# Mutations in a minibinder against a bacterial lactamase

A glutamate lies between a tyrosine and an isoleucine on one strand of a bacterial lactamase, its negative charge set among hydrophobic neighbors. This enzyme is the target, and the binder is a miniprotein of 67 residues.

Target sequence: MEITYLGHSSFRIKGKKNIVVTDPYGDEVGFKMPRVTADIVTISHQHHDHNNITAIRGTTKRKDPFIVDGPGEYEIGDVSIFGIASYHHKSSGGKRGENTIYLISFDGLRLAHLGDLGQKLNEAQLEQLNGVDILFTPVGGTFTIDDNEAVEVIGQIEPRIIIPMHYLAPGMKKDFGIKITVNDFLKAIGEEGNKTKDRLIVSKDKLPPEREIVVLKRKS

Starting binder: MAKYFVYVEDDGNGKPAGPSDLEPEEYKLVETREEAREVKKKIKEETGKENVIVFKLTEEEEEELRR

The two are predicted to dock like this:
């Protein structure tokens, strides 16, 4: 499995048979969403910074990507996706939530993408997040959990690999409102001096024996 | 009361079918995730098709199908 960072909360997750792209973003972030191909696109919520599907083209297997845009259970080819509702406020009760946490499983790996998680996980959500190998977590604060809250959420889930996302980065517009950098997160979790990687190549049998923080460089 | 909606996506148009987008003969409704996975397995074995979509209905979608 190969994982590349497209910026903000968007990753391209390339398996043996299928490609998943998460939360494609619009120009309002301040840097450009790369044009890439995918079989499946997940959308954690309906904001312009997480739902720019026009940047994503289909593969040789399908004309357009399959769009997963809410809570539920989805199986597309060899990819299993479980969407977990996450509510910012009780005002959205009875409908699909304002944010969806995605469990994405293929090639023997379980990946969790927290989207714009706004608060620590409750017990019911945690029961559904057992056995997560790779966690994509927001760390930027303001409208999501901040760096310190992300450390707590990581402790709740106990993943093997952690990939921070949704943080202040060079080229991001100032009025976008995110203030916490990935270096602030690295300080909070005791990983100062962690170096960025261009991509993560991983398989189930090659998972690190202990927790690892992987900061990915945004593709341009 | 939640149910699972199972169908085959043939043309890859990129949007999930909802319960109102398909005729009853074009999908299966089952009560459990285990049943839905067995339907997927059977379709794949009998037809060789790999784009079998399993979708858990919300309570609202389930009620809409009963009306």
């Amino acid at each position: 499995m190969e994982i590349t960072y497209l910026g903000h909360s968007s990753f391209r997750i390339k398996g043996k048979k299928n490609i998943v792209v998460t939360d494609p973003y619009g120009d309002e972030v301040g840097f450009k969403m790369p044009r890439v191909t995918a079989d499946i696109v997940t959308i954690s919520h309906q904001h312009h910074d997480h739902n720019n599907i026009t940047a994503i083209r289909g593969t040789t297997k399908r004309k357009d990507p399959f769009i997963v845009d809410g809570p539920g259970e989805y199986e597309i080819g060899d990819v299993s996706i479980f969407g977990i509702a996450s509510y910012h406020h009780k005002s959205s009760g009875g409908k699909r939530g304002e944010n969806t946490i995605y469990l994405i499983s293929f090639d023997g790996l379980r990946l969790a993408h927290l989207g714009d998680l706004g608060q620590k996980l409750n017990e019911a959500q945690l029961e559904q997040l057992n056995g997560v190998d790779i966690l994509f977590t927001p760390v930027g604060g303001t409208f999501t959990i901040d760096d310190n809250e992300a450390v707590e959420v990581i402790g709740q889930i106990e993943p093997r690999i952690i990939i921070p996302m949704h943080y202040l980065a060079p080229g991001m517009k100032k009025d976008f409102g995110i203030k916490i950098t990935v270096n602030d997160f690295l300080k909070a979790i005791g990983e100062e001096g962690n170096k960025t990687k261009d991509r993560l190549i991983v398989s189930k049998d090659k998972l690190p024996p202990e927790r690892e923080i992987v900061v990915l460089k945004r593709k341009s | 009361m939640a149910k699972y909606f199972v169908y085959v996506e043939d043309d890859g148009n990129g949007k999930p079918a909802g319960p109102s987008d398909l005729e009853p003969e074009e999908y299966k409704l089952v009560e459990t995730r285990e049943e839905a996975r067995e339907v997927k397995k059977k379709i794949k074995e009998e037809t060789g098709k790999e784009n079998v979509i399993v979708f858990k209905l919300t309570e609202e979608e389930e009620e809409e199908l009963r009306r």

Every structure and outcome described here comes from computation, and none has been measured in an experiment. Each candidate carries one mutation in the binder and is compared with the parent, the best design up to that point. The first parent is the starting binder, which the model cannot place on the target with confidence.

1. In silico, R37N should lower affinity for the target. It replaces a long, positive arginine in the binder's first helix with a short, neutral asparagine. Neither version has a reliable placement, so no contact can be held responsible. The parent is kept.

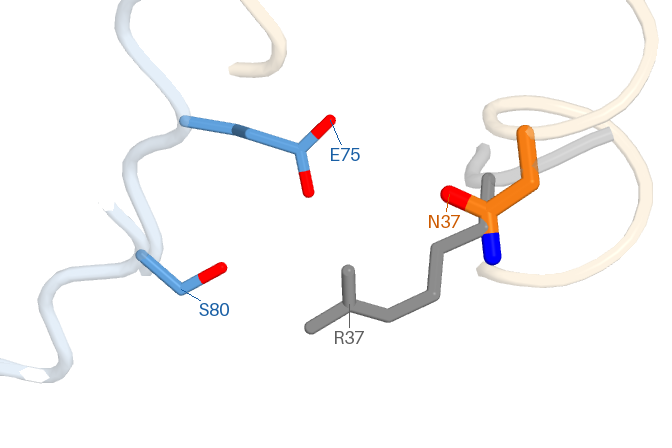
R37N near target Glu75 and Ser80, with the old side chain in gray, the new one in orange and target residues in blue. Only one of the repeated predictions is pictured each time, with dashes for its possible hydrogen bonds; only those that persist from model to model count as bonds in the text.

2. Swapped into the parent, E61Q leaves predicted binding about the same. Glutamine preserves the shape of this glutamate in the second helix while removing its charge. The binding arrangement is uncertain before and after, and the mutation is not retained.

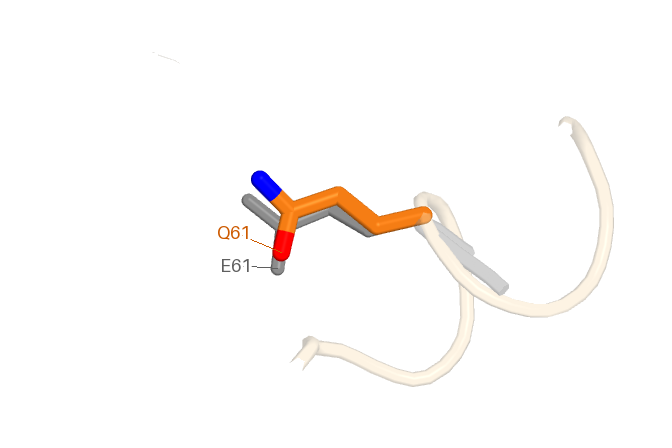
E61Q, with the old binder laid onto the new pose and no target residue close enough to draw.

3. The E50Q candidate's modelled grip on the target is hardly tighter or looser than before. The same exchange of acid for amide, this time in a binder loop, again yields no dependable complex. The parent stays.

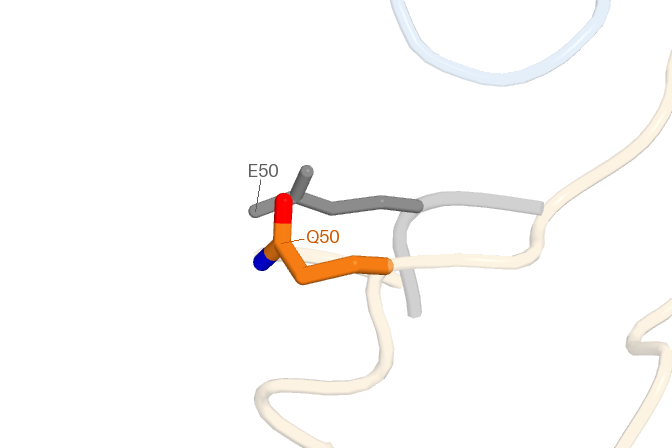
E50Q, with no target residue near enough to be shown.

4. Given K56H, the model expects diminished binding. A flexible, positive lysine on the binder's third strand becomes a shorter, mostly neutral histidine. With neither design convincingly docked, the cause remains open, and Lys56 is kept.

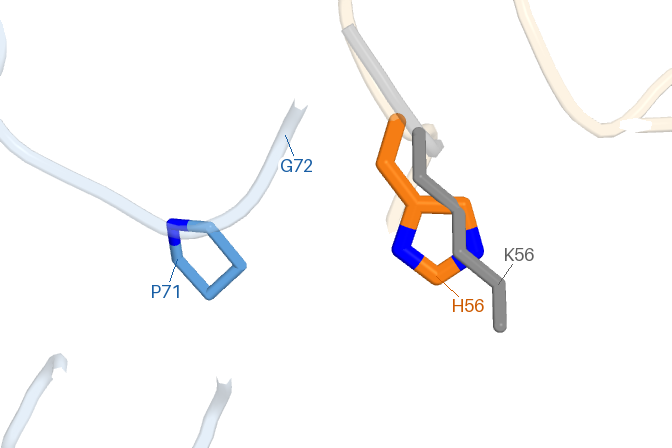
K56H near target Pro71 and Gly72, with the old binder laid onto the new pose.

5. By calculation, E9K should weaken binding. The mutation turns a negative charge in a binder loop into a positive one, but there is still no trustworthy interface from which to read its effect. The starting binder remains the parent.

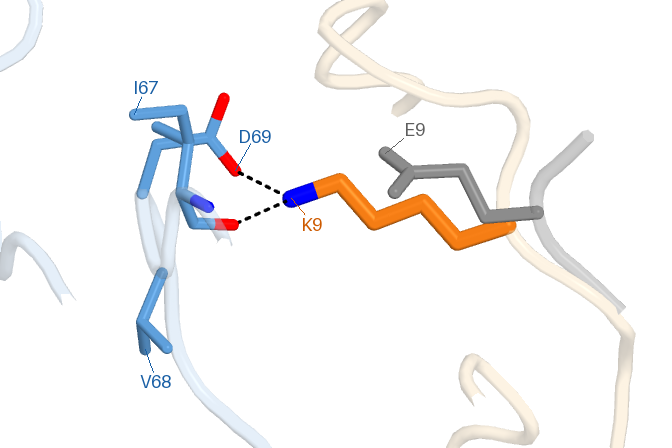
E9K near target Ile67, Val68 and Asp69, with the old binder superposed on the new pose.

6. Introduced into the parent, V54I boosts predicted binding, and a defined complex appears. Ile54, on the binder's third strand, packs against target Glu75, and the two residues are hydrogen-bonded backbone to backbone, as in paired β-strands. Valine and isoleucine both suit a strand, so the extra methylene may simply help this arrangement settle. The candidate becomes the parent.

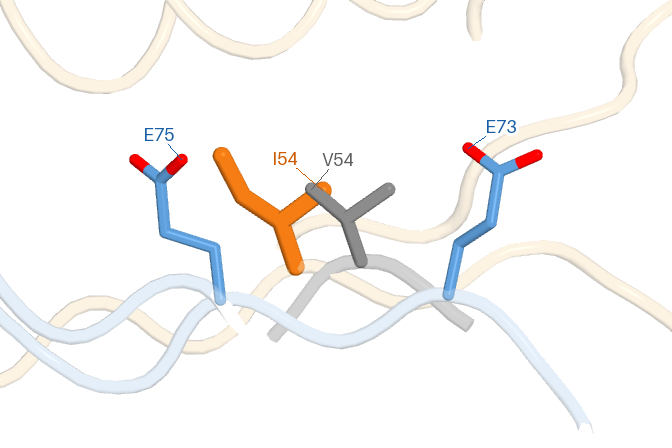
V54I beside target Glu73 and Glu75.

7. The R37N candidate's computed hold on the target is far looser than the new parent's. Binder Arg37 forms a salt bridge with target Glu75, whereas with asparagine the complex is no longer confidently placed. The likely reason is that asparagine has neither the charge nor the reach to pair with that carboxylate. Arg37 stays.

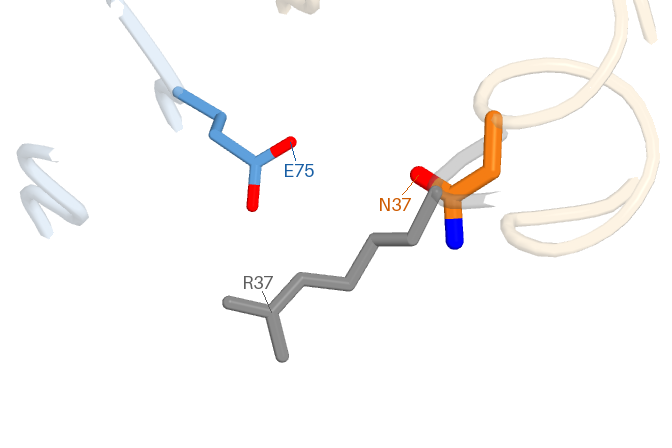
R37N beside target Glu75.

8. With I53M, the model expects poorer binding. Ile53, on the binder's third strand, rests against target Phe66 and Ile76, and methionine leaves the docking uncertain. Both side chains are hydrophobic, which suggests that this patch prefers a compact, branched shape to a flexible chain. The parent is unchanged.

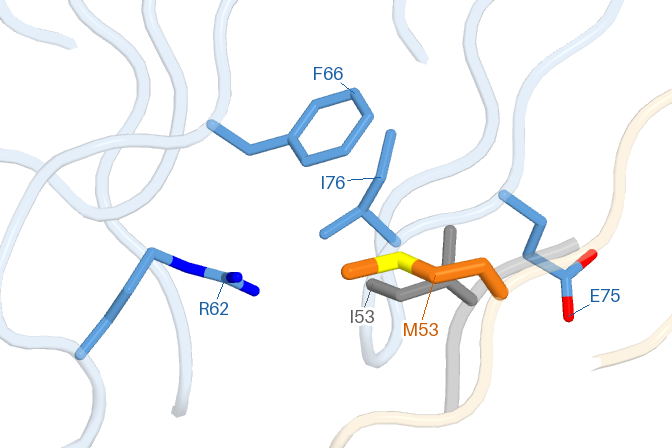
I53M among target Arg62, Phe66, Glu75 and Ile76.

9. In silico, P16R should raise affinity. Proline at this binder loop position packs against target Phe66, and so does arginine, so the contacts do not explain the gain. Arginine can lay its long chain or flat guanidinium group against an aromatic ring, and it also frees the backbone from proline's constraint; either could contribute. Arg16 is carried forward.

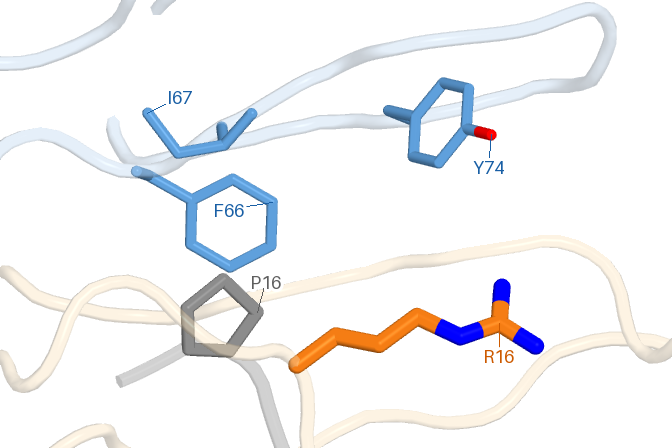
P16R with target Phe66, Ile67 and Tyr74.

10. Placed in the parent, N51L strengthens modelled binding. Asn51, in the binder loop before the third strand, has no lasting contact with the target, and leucine only grazes target Lys61 and Arg62. Elsewhere, binder Lys44 loses an unfavorable approach to target Lys17 and gains a salt bridge with target Asp78. The benefit may therefore be indirect, although these changes do not establish its cause. This candidate is the new parent.

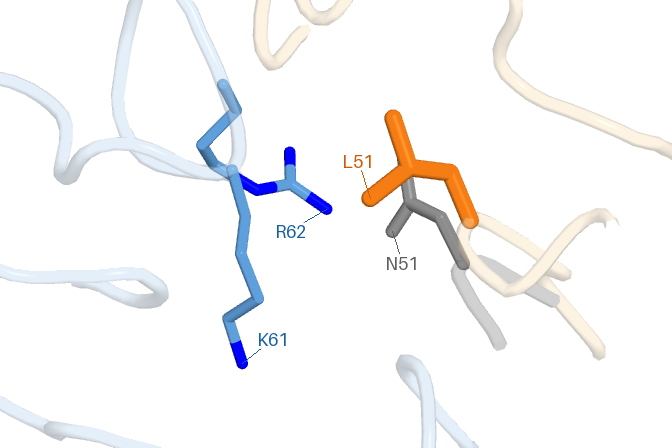
N51L near target Lys61 and Arg62.

11. The I54V candidate's predicted grip is looser than before. Restoring the original valine preserves both the backbone hydrogen bond and the packing with target Glu75, so the complex can now form without isoleucine. The contacts do not distinguish the two residues, though the larger one may fit more snugly. Ile54 is retained.

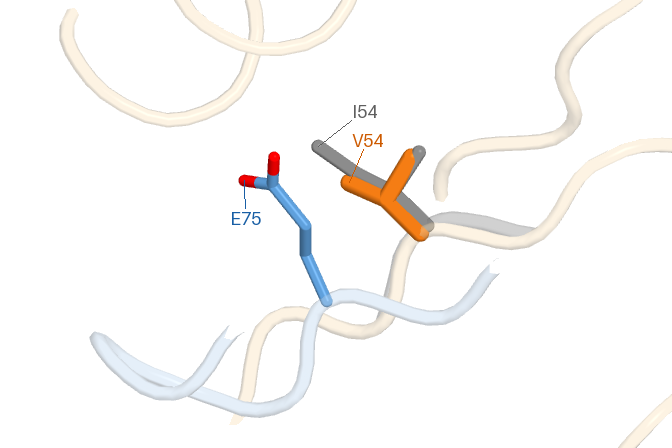
I54V beside target Glu75.

12. Given R37N in the present parent, the model expects greatly diminished binding. Arg37 both packs against target Glu75 and pairs with its charge, while asparagine merely brushes it. Binder Arg33 also loses its packing on target Phe82, and binder Lys44 its salt bridge with target Asp78. Arginine thus appears to steady the helix against the target as well as making its own ion pair, and it is kept.

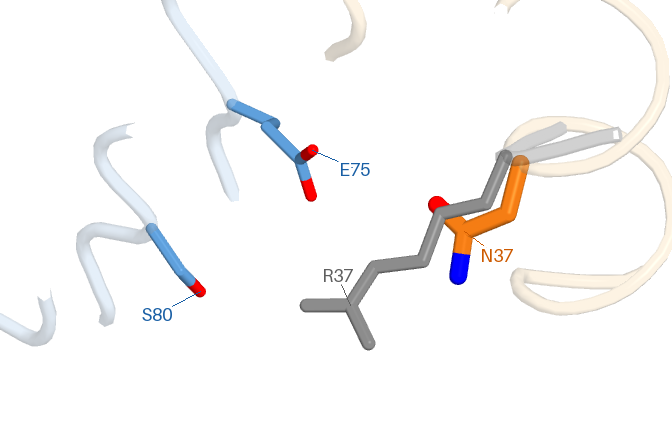
R37N with target Glu75 and Ser80.

13. By calculation, K15G should lower affinity sharply. Lys15, in a binder loop, makes only glancing contact with target Phe66, and glycine makes equally faint contact with Phe66 and Ile67. These contacts cannot account for so large a loss. The loop already contains Gly12 and Gly14, and another glycine may leave it too flexible to hold its bound shape. The parent stands.

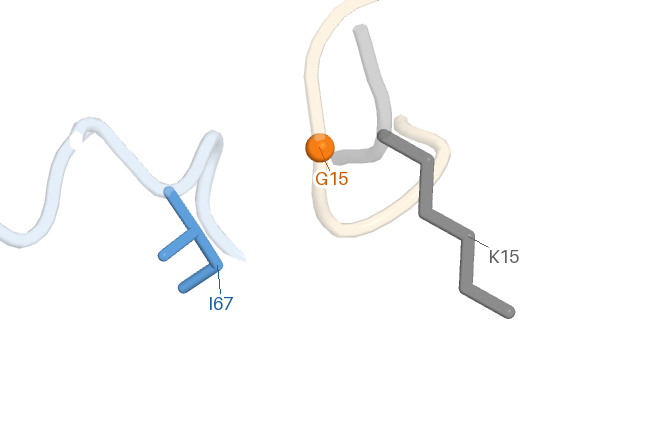
K15G near target Ile67.

14. Swapped into the parent, K56Q severely impairs predicted binding. Binder Lys56 meets target Glu73 through a backbone hydrogen bond, packing and a salt bridge, of which glutamine keeps only the backbone bond. Farther away, binder Gly12 loses its backbone bonds to target Lys63 and Asp64, binder Arg33 comes off target Phe82, and binder Lys44 again nears the like-charged target Lys17. A long, positive side chain seems to anchor this end of the strand, which would also fit the earlier result with histidine. Lys56 stays.

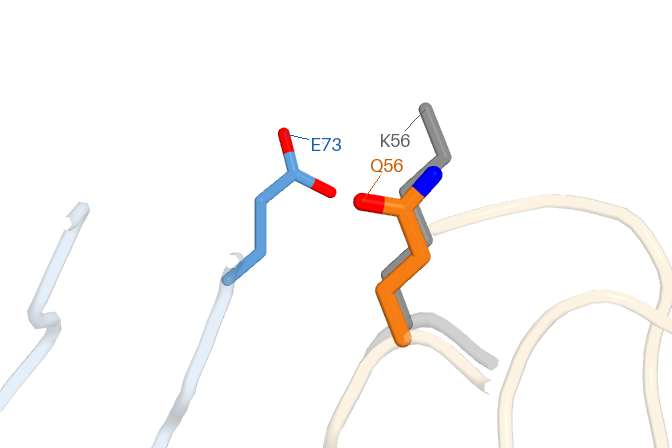
K56Q beside target Glu73.

15. The K40A candidate's modelled hold is much weaker than the parent's. From the binder's first helix, Lys40 forms a salt bridge with target Glu75 and a hydrogen bond to the backbone of target Gly77. Alanine, short and uncharged, keeps no steady contact. The bonds from binder Gly12 to target Lys63 and Asp64 also disappear, as does the bridge from binder Lys44 to target Asp78. Arg37 evidently cannot make up for the missing lysine, and the mutation is discarded.

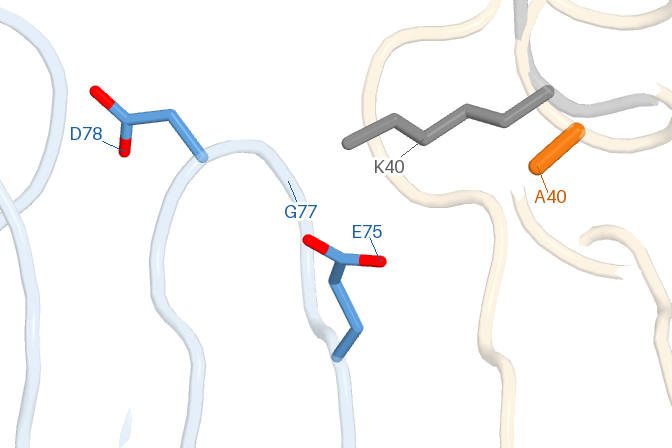
K40A with target Glu75, Gly77 and Asp78.

16. With F55V, the model expects improved binding. Phenylalanine and valine at this position on the binder's third strand both pack against target Tyr74. The gain comes despite the loss of the bridge from binder Lys44 to target Asp78 and of a backbone hydrogen bond from binder Val52 to target Gly77, so the contacts alone do not explain it. A smaller, strand-favoring side chain may sit more easily against the tyrosine. Val55 passes into the new parent.

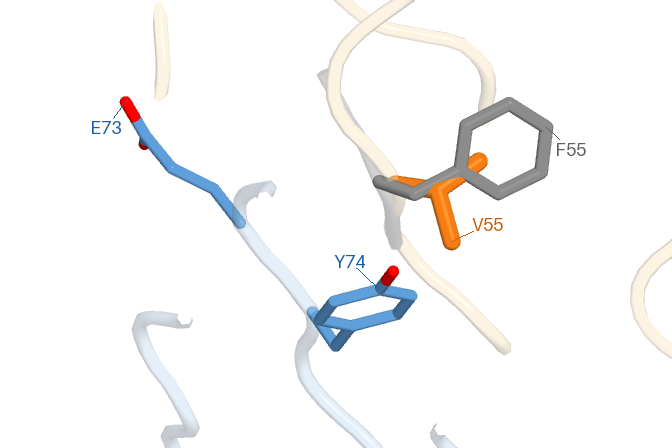
F55V beside target Glu73 and Tyr74.

17. In silico, L51N should reduce affinity. Leucine and the restored asparagine both just skim target Lys61 and Arg62, leaving no clear difference in contacts. Leucine is preferred even though the parent now lacks the bridge to target Asp78, so that bridge is unlikely to be the whole source of its advantage. Leu51 remains.

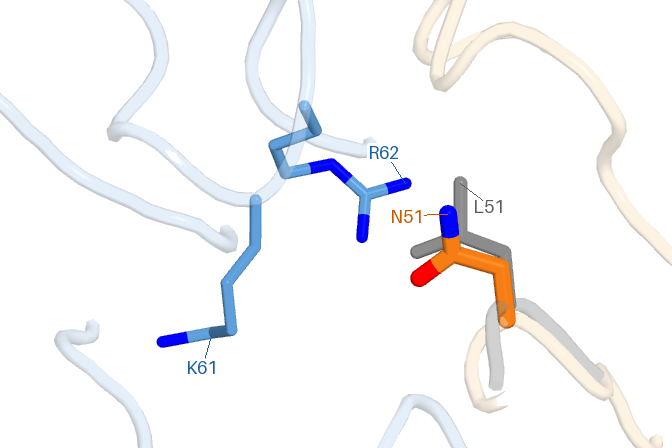
L51N near target Lys61 and Arg62.

18. Introduced into the parent, Y4M greatly weakens computed binding. Tyr4, on the binder's first strand, packs against target Glu73 and hydrogen-bonds to it, while methionine makes no stable contact. The binder shifts, and its Lys15 and Arg16 gain contacts along target Phe66 and Ile67. Meanwhile binder Glu9 leaves Phe66, binder Gly14 loses its backbone bond to Ile67, and binder Arg33 its hydrogen bond to target Ser80. Tyrosine's rigid ring and hydroxyl probably help fix the binder's orientation. The parent is kept.

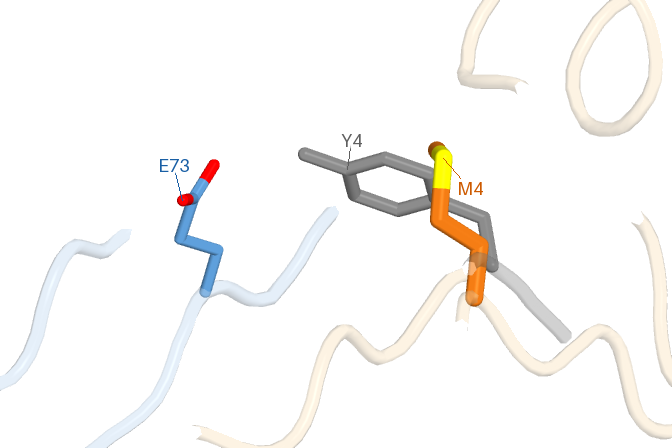
Y4M beside target Glu73.

The best design overall is candidate 16, which carries V54I, P16R, N51L and F55V. It is predicted to bind far better than the starting binder, and its interface is modelled with confidence.

Final binder: MAKYFVYVEDDGNGKRAGPSDLEPEEYKLVETREEAREVKKKIKEETGKELVIIVKLTEEEEEELRR

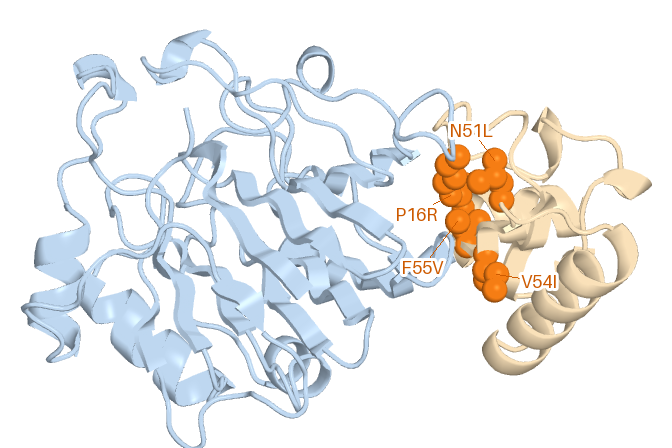
The whole final complex, with the target in pale blue, the binder in pale orange and the side chains that differ from the start as orange spheres.

The predictions favor a binder that pairs a strand with the target's Glu73 to Glu75 segment and surrounds both glutamates with long, positive side chains. Binder Ile54 and Lys56 supply the backbone pairing. Arg37 and Lys40 engage target Glu75, while Lys56 and the hydrogen-bonding ring of Tyr4 engage target Glu73. Binder Arg33 bridges to both acids and rests on target Phe82, although it is never mutated itself.

Along the binder's strand, the model prefers branched hydrophobic residues: Ile53 against target Phe66 and Ile76, Ile54 against Glu75, and Val55 against Tyr74. In the binder's loops it favors Arg16 on Phe66 and, for less evident reasons, Lys15 and Leu51. Binder Asp11, Gly12 and Gly14 add backbone bonds to the target's Lys63 to Ile67 stretch, and binder Glu9 pairs with target Arg62.

The changes to avoid, on these predictions, are shorter or neutral residues at binder positions 37, 40 and 56, methionine in place of Tyr4 or Ile53, and glycine at position 15.